The target is an SH3 domain-containing protein from an unclassified Streptomyces.

Target sequence: MLTLTNLSRLAAGSALIAGTLVLGSPAAHAAGCSGGSSGMNCGNYAPTALLNHPCTEPSATCGNRITQVDTLRSTYSWFKCYVRGEKHSGGNNVWYYTNGDDHGAYGYIPASRVFTSVDPAPGLPYC

Starting minibinder sequence: QYSPEFLRAAYEKVKKSGNKEIAKELMELIKKNDGGKIPPTPEQMKIVEKLIRRMAEDKDAHF

Backbone model:
Amino acid sequence: MLTLTNLSRLAAGSALIAGTLVLGSPAAHAAGCSGGSSGMNCGNYAPTALLNHPCTEPSATCGNRITQVDTLRSTYSWFKCYVRGEKHSGGNNVWYYTNGDDHGAYGYIPASRVFTSVDPAPGLPYC
Amino acid sequence: QYSPEFLRAAYEKVKKSGNKEIAKELMELIKKNDGGKIPPTPEQMKIVEKLIRRMAEDKDAHF
Repeated sequence: MLTLTNLSRLAAGSALIAGTLVLGSPAAHAAGCSGGSSGMNCGNYAPTALLNHPCTEPSATCGNRITQVDTLRSTYSWFKCYVRGEKHSGGNNVWYYTNGDDHGAYGYIPASRVFTSVDPAPGLPYC
Repeated sequence: QYSPEFLRAAYEKVKKSGNKEIAKELMELIKKNDGGKIPPTPEQMKIVEKLIRRMAEDKDAHF
């Protein structure tokens, strides 16, 4: 018959049907991005490069060589924290730190490519 | 899963990057969804995914 392991998994999944309660929570849907001190899930450009420094141009304050360390390929990703770097085309200096989809390497993406409503994202820690 | 807030945030980011064609297409979806008050349908989500991938394809969105 059904094992305790199967019942535990079904009960845990069913009891944690956040989708039902979340679907009834207009504020969660209105926020766009979700998360806080443990990181943020948010939409992003894809594919897009993750850079080794939070800048696109070498400089004394950022780095001598700017290279792509990985790629985001999902249009919805998890972002660990933020830093301030080079001012990018989005008109601010906020860059997000996340791991890529090819190698799991961590790198920087300008906020102009992350679909946050406010930069830096409220509640997301500084790296 | 995209929310109404996601479409507006994506629109603002794409518009600032200078990608006027894709920004216009995103705004058309926003208008069809009661100014962005209604979440996109699964069919509209497929359109949004293609738009997101299209704007990354040409590197016309500057860092």

All structures and binding effects described here are computer predictions, not measurements.

Round 1 changes the binder's alanine 10 to leucine and arginine 53 to glutamate. Ala10, in helix 1, rests on target Phe115, while Arg53, in helix 3, hydrogen bonds to the backbone of target Arg73. The variant is predicted to bind more weakly, and its placement is uncertain. Glutamate cannot donate arginine's hydrogen bond, which may matter, but either change could be responsible.

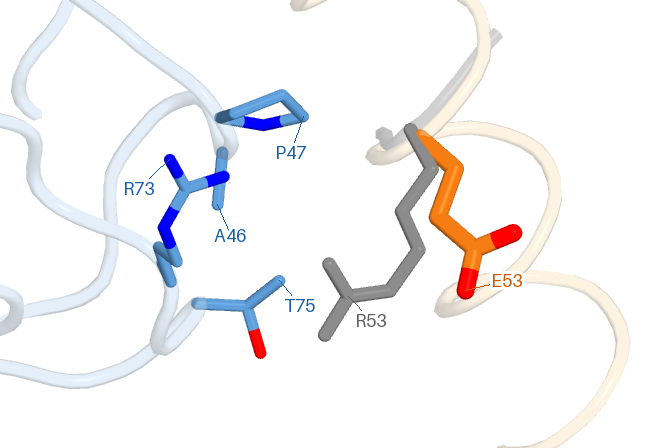
Arginine 53 to glutamate, overlaid on the parent pose, with the old side chain gray, the new one orange and target residues, including Arg73 and Thr75, blue. These views use one predicted model apiece and draw its polar contacts as dashes; only those that persist from model to model count as bonds in the text.

Round 2 changes lysine 13 to tyrosine. From helix 1, Lys13 hydrogen bonds to the target backbone at Ala111, Val114 and Thr116, touches Ser112 and Phe115, and forms a salt bridge with Asp119. Predicted affinity falls. No reliable pose emerges, but a neutral ring probably cannot replace a charged amine among these oxygen atoms.

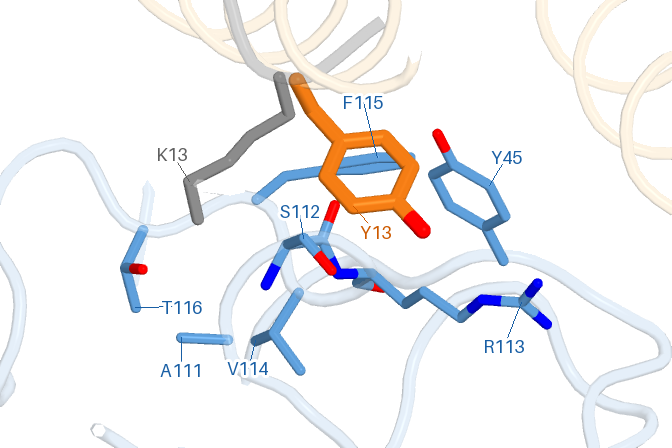
Lysine 13 to tyrosine, overlaid on the parent pose beside target Ala111, Val114 and Thr116.

Round 3 changes lysine 13 to arginine, again replacing the side chain that links to the target's backbone and Asp119. The result is a poorer predicted binder, with no dependable pose. Positive charge alone seems insufficient, perhaps because arginine's broad tip does not fit where lysine's compact one does.

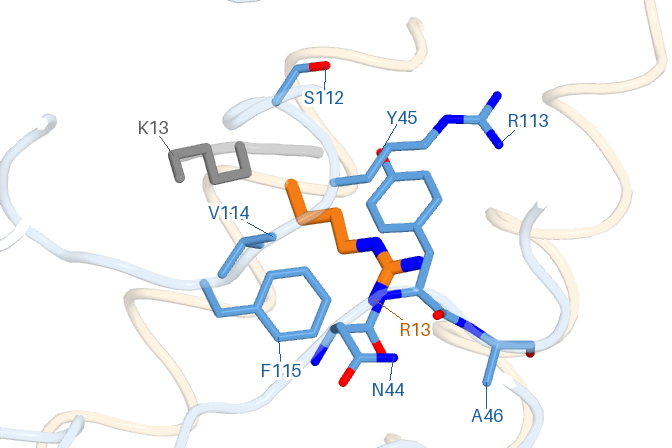
Lysine 13 to arginine, overlaid on the parent pose near target Tyr45, Val114 and Phe115.

Round 4 changes valine 14 to aspartate and phenylalanine 63 to asparagine. Val14, in helix 1, grazes target Tyr45, and Phe63, at the end of the binder's tail, lies against target Leu51, Thr56, Pro110 and Arg113. Predicted affinity drops, and the new contacts are uncertain. Both changes remove nonpolar surface, a plausible cost at either site.

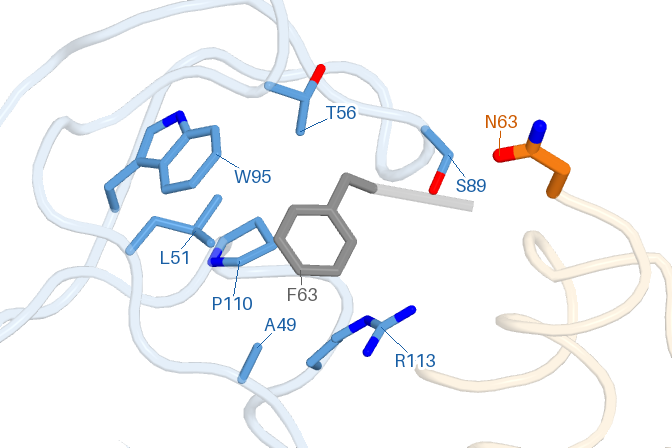
Phenylalanine 63 to asparagine, overlaid on the parent pose among target Leu51, Thr56, Pro110 and Arg113.

Round 5 changes phenylalanine 63 to tryptophan, in the same target pocket of Leu51, Thr56, Pro110 and Arg113. This design is predicted to bind far more tightly and becomes the parent sequence. Trp63 keeps those contacts, reaches target Ala49 and Trp95, and makes a backbone-to-backbone hydrogen bond with target Ser89. The larger ring likely fills the pocket better. Elsewhere, binder Phe6 and Val14 settle against target Tyr76 and Tyr45, respectively, while Lys13 loses contact with target Ser112.

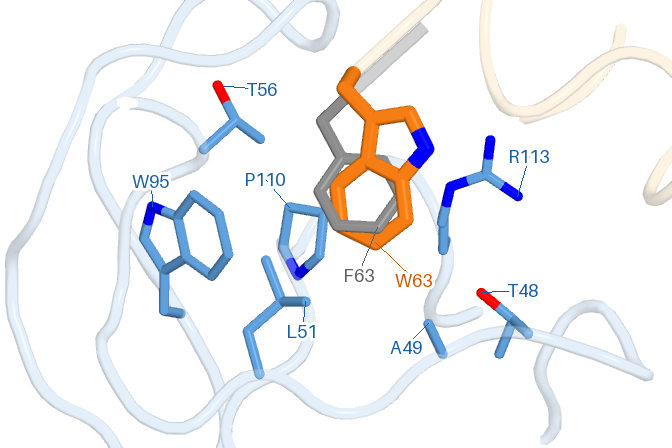
Phenylalanine 63 to tryptophan, with target Ala49, Leu51, Trp95, Pro110 and Arg113.

Round 6 changes glutamate 49 to lysine and isoleucine 52 to leucine, both in helix 3. Glu49 touches target Thr75, and Ile52 sits against target Tyr45, Thr75 and Phe115. Predicted affinity falls sharply. With no trustworthy pose, the charge reversal and the altered branching both remain possible causes.

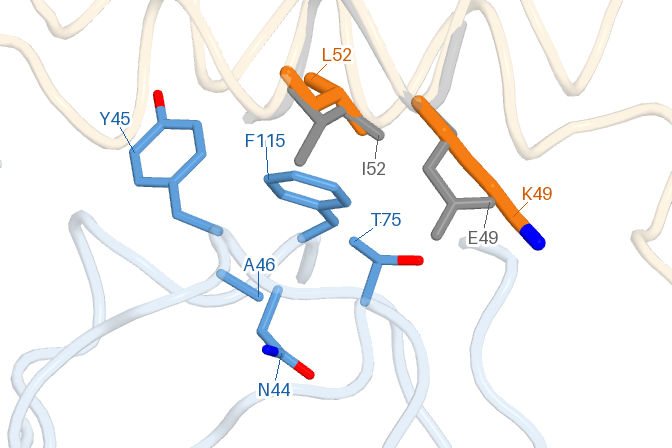
Glutamate 49 to lysine and isoleucine 52 to leucine, overlaid on the parent pose near target Tyr45, Thr75 and Phe115.

Round 7 changes alanine 9 to tyrosine, where helix 1 presents a methyl group to target Phe115. The variant is a much poorer predicted binder and cannot be placed with confidence. There may be too little room here for a ring.

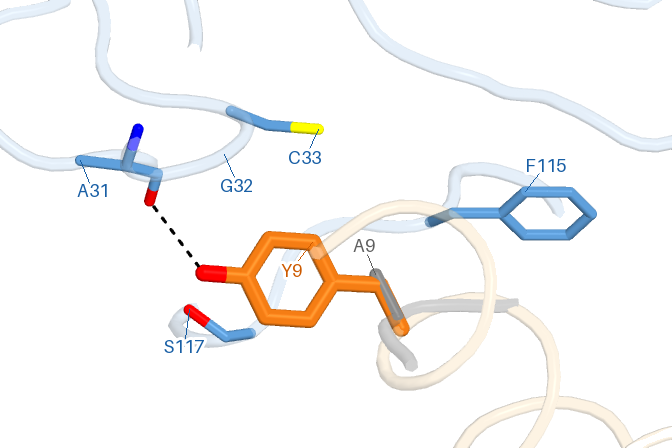
Alanine 9 to tyrosine, with target Gly32, Phe115 and Ser117.

Round 8 combines lysine 13 to arginine with alanine 56 to leucine. Lys13 bonds to target Ala111, Val114, Thr116 and Asp119, and Ala56, in helix 3, contacts target Ala46 and Pro47. The design is predicted to bind much more weakly, and its pose is unresolved. Arginine was already unfavorable alone, so any added crowding from leucine is conjecture.

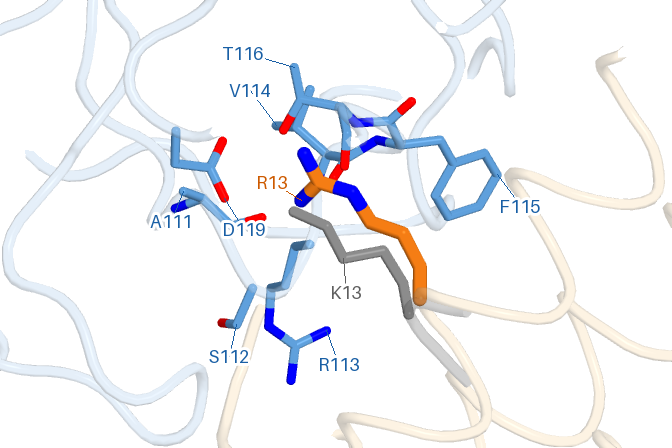
Lysine 13 to arginine, overlaid on the parent pose beside target Val114, Thr116 and Asp119.

Round 9 changes lysine 13 to tryptophan. Besides making its polar bonds, Lys13 lies along target Val114 and Phe115. Predicted affinity falls steeply, with no convincing bound arrangement. Tryptophan offers nonpolar surface, but presumably cannot reproduce the amine's hydrogen bonds and charge pairing.

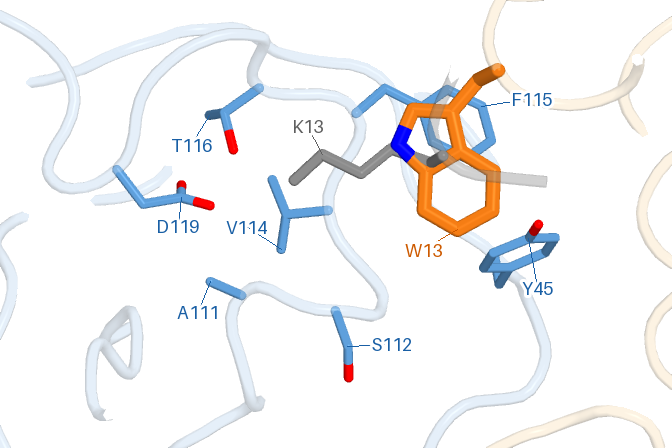
Lysine 13 to tryptophan, with target Val114, Phe115, Thr116 and Asp119.

Round 10 changes alanine 56 to glycine, removing the methyl group next to target Ala46 and Pro47. The variant is a far better predicted binder and is carried forward. The Gly56 backbone hydrogen bonds to target Arg113. Binder Lys13, Glu57 and Trp63 gain contacts with target Tyr45, Pro47 and Thr48, respectively, though Lys13 loses a hydrogen bond to target Thr116. Glycine usually destabilizes a helix, but here its small size or flexibility may let the binder sit closer.

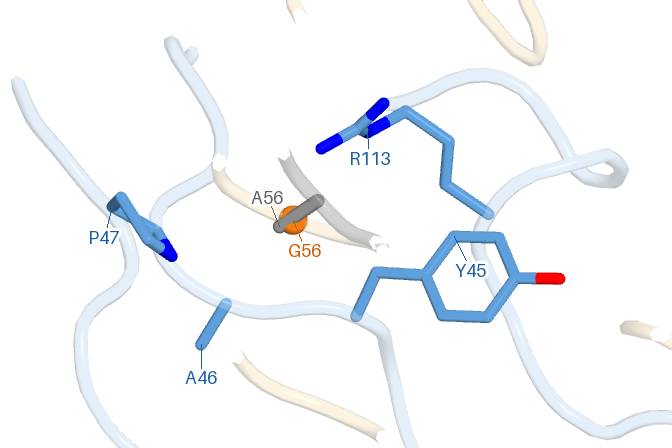
Alanine 56 to glycine, with target Tyr45, Ala46, Pro47 and Arg113.

Round 11 changes glutamate 57 to tyrosine, where helix 3 meets target Pro47. Binding is predicted to be much weaker. Tyr57 still touches that proline, but the bond from Gly56 to target Arg113 disappears, and binder Lys13 and His62 no longer lean on target Tyr45. The ring may disturb the close fit around it.

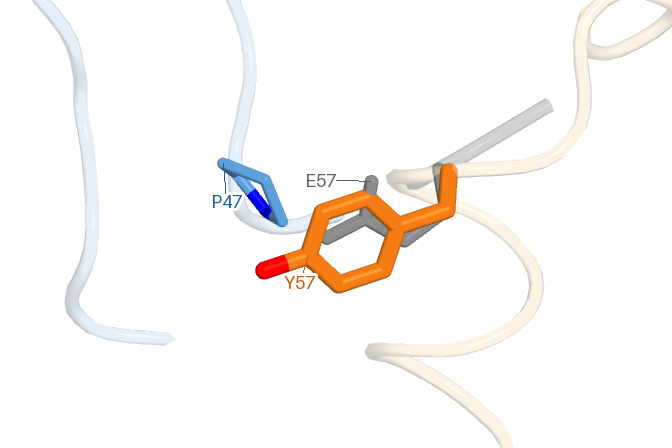
Glutamate 57 to tyrosine, beside target Pro47.

Round 12 changes lysine 13 to glutamate. In this parent sequence, Lys13 contacts target Tyr45, Ser112 and Phe115 and donates hydrogen bonds to the target backbone at Ala111, Val114 and Thr116. Predicted affinity falls a long way. Glu13 still touches Tyr45 and Phe115 but makes none of those bonds, and binder Val14, Glu49 and Glu57 also lose contacts. A carboxylate cannot donate to backbone carbonyls, which likely explains much of the loss.

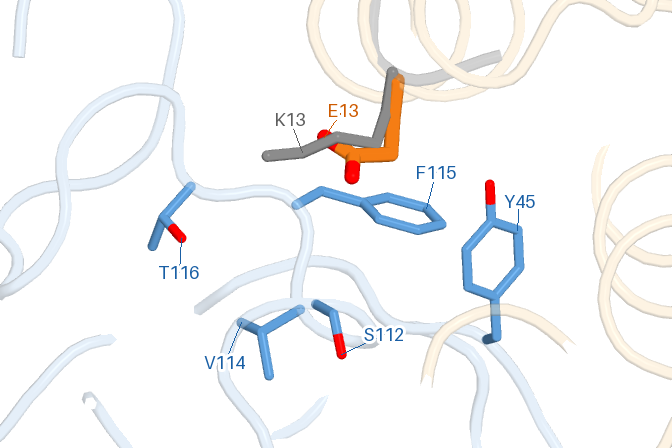
Lysine 13 to glutamate, with the parent overlaid on the new pose near target Tyr45, Val114 and Phe115.

Round 13 changes serine 17 to threonine and glutamate 57 to leucine. Ser17, in helix 1, only brushes target Tyr45, and Glu57 rests on target Pro47. The pair yields a much poorer predicted binder. Both new residues keep those contacts, while Lys13 trades its packing against target Tyr45 for a hydrogen bond to target Thr116. These small shifts do not explain the loss.

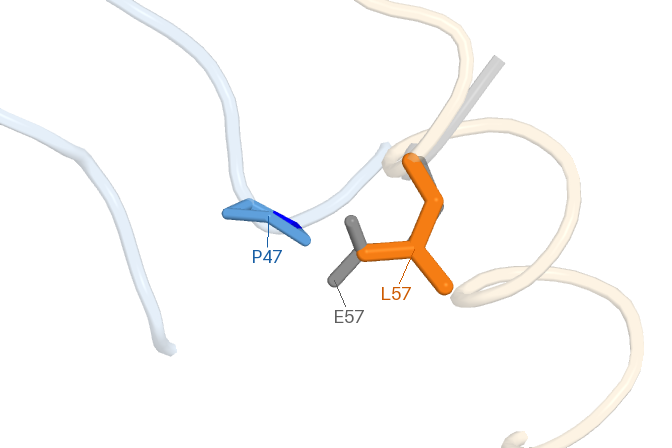
Glutamate 57 to leucine, beside target Pro47.

Round 14 changes glutamate 5 to aspartate and alanine 10 to isoleucine, both in helix 1. Glu5 skims target Ala31 and Gly32, and Ala10 touches target Phe115. Predicted affinity rises, and both changes enter the parent sequence. Asp5 has only marginal contact with target Ser117, while Ile10 stays on Phe115. Binder Lys13 and His62 gain hydrogen bonds to target Thr116 and Ser89, respectively, as binder Gln1, Tyr2 and Phe6 lose contacts. Isoleucine may cover the aromatic ring better, but neither change is tested alone.

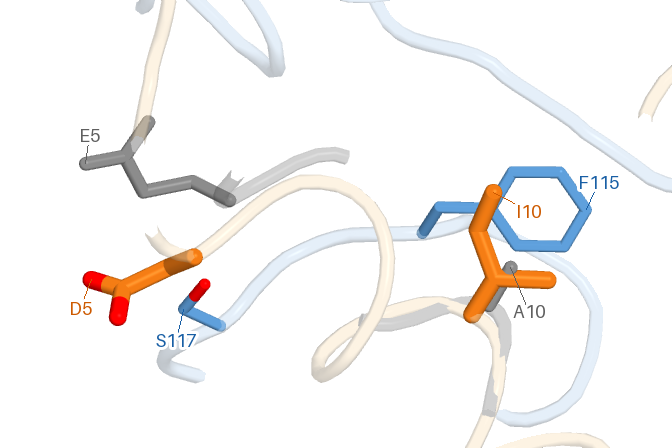
Glutamate 5 to aspartate and alanine 10 to isoleucine, with the parent overlaid on the new pose near target Phe115 and Ser117.

Round 15 changes isoleucine 52 to methionine and arginine 53 to glutamate. Ile52 nestles among target Tyr45, Thr75 and Phe115, while Arg53 touches Thr75 and bonds to the backbone of target Arg73. The variant is predicted to bind far more weakly and has no reliable pose. Glu53 has now appeared in two unfavorable pairs, which casts suspicion on it without clearing the flexible methionine.

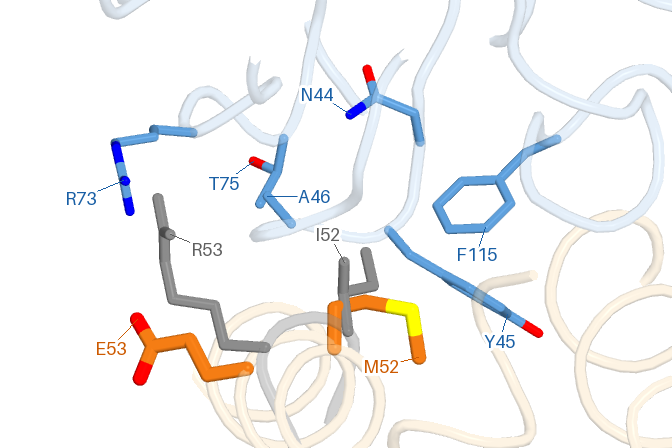
Isoleucine 52 to methionine and arginine 53 to glutamate, overlaid on the parent pose near target Tyr45, Arg73, Thr75 and Phe115.

Round 16 changes glutamate 49 to arginine. Glu49 now both touches and hydrogen bonds to target Thr75. Predicted affinity drops heavily, leaving the placement uncertain. Together with the variant carrying Lys49, this suggests that a long, positive side chain is a poor substitute for a hydrogen bond acceptor here.

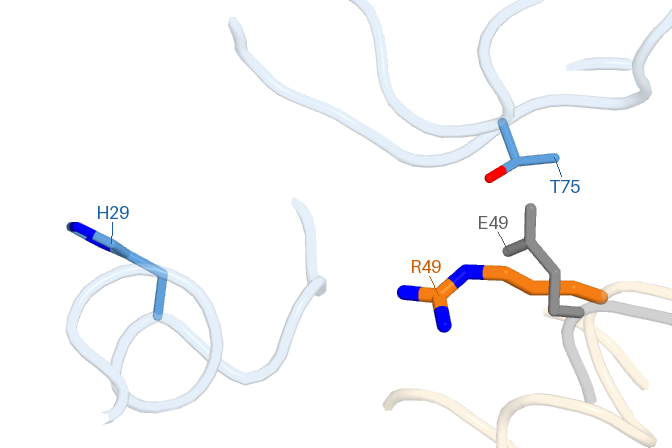
Glutamate 49 to arginine, with target His29 and Thr75.

Round 17 changes isoleucine 52 to valine, shortening the side chain that meets target Tyr45, Thr75 and Phe115. Predicted affinity is about the same, and the parent sequence keeps Ile52. Val52 reaches the same partners, perhaps because it shares isoleucine's branching near the backbone.

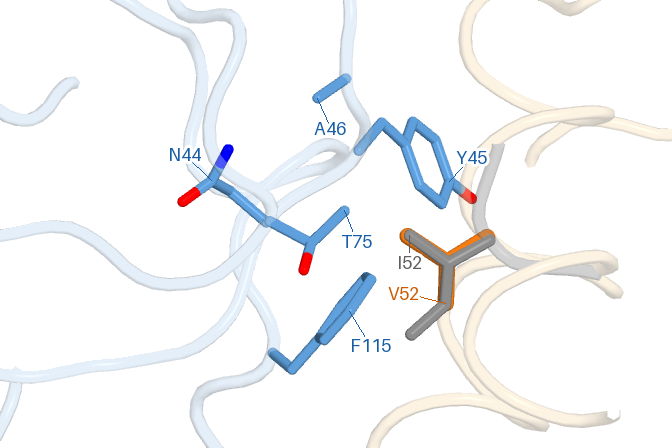
Isoleucine 52 to valine, with target Tyr45, Thr75 and Phe115.

The best design comes from round 14 and is predicted to bind far more tightly than the start, with a confidently modelled interface. It carries glutamate 5 to aspartate, alanine 10 to isoleucine, alanine 56 to glycine and phenylalanine 63 to tryptophan.

Final sequence: QYSPDFLRAIYEKVKKSGNKEIAKELMELIKKNDGGKIPPTPEQMKIVEKLIRRMGEDKDAHW

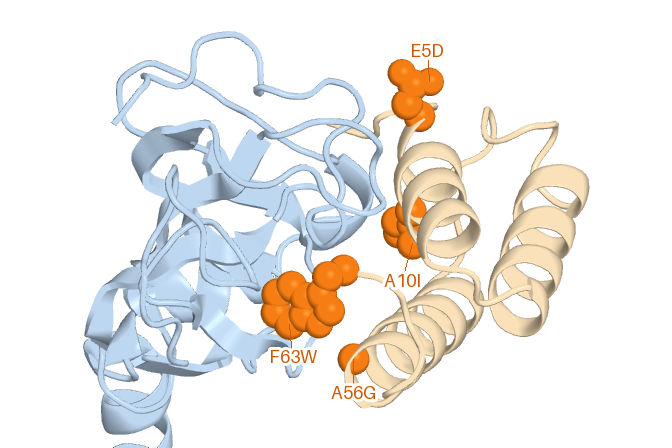
The whole final complex, with the target pale blue, the binder pale orange and the side chains that differ from the start as orange spheres.

For this target, the predictions favor a large aromatic residue, tryptophan, at binder position 63, in the pocket of target Ala49, Leu51, Thr56, Pro110 and Arg113. They also favor glycine at position 56, near target Pro47. At position 13 they prefer lysine, whose amine can engage both the target backbone and Asp119, over arginine, tyrosine, tryptophan or glutamate.

Target Tyr45 and Phe115 are covered by the binder's nonpolar Ile10, Val14, Ile52 and Met55, with valine serving about equally well at position 52. Binder Glu49 and Arg53 add hydrogen bonds to target Thr75 and Arg73. The predictions argue against tyrosine at binder positions 9 and 57 and arginine at 49. With less certainty, because these were tried only in pairs, they also disfavor aspartate at 14, lysine at 49, leucine or methionine at 52, glutamate at 53, leucine at 56 or 57, and asparagine at 63.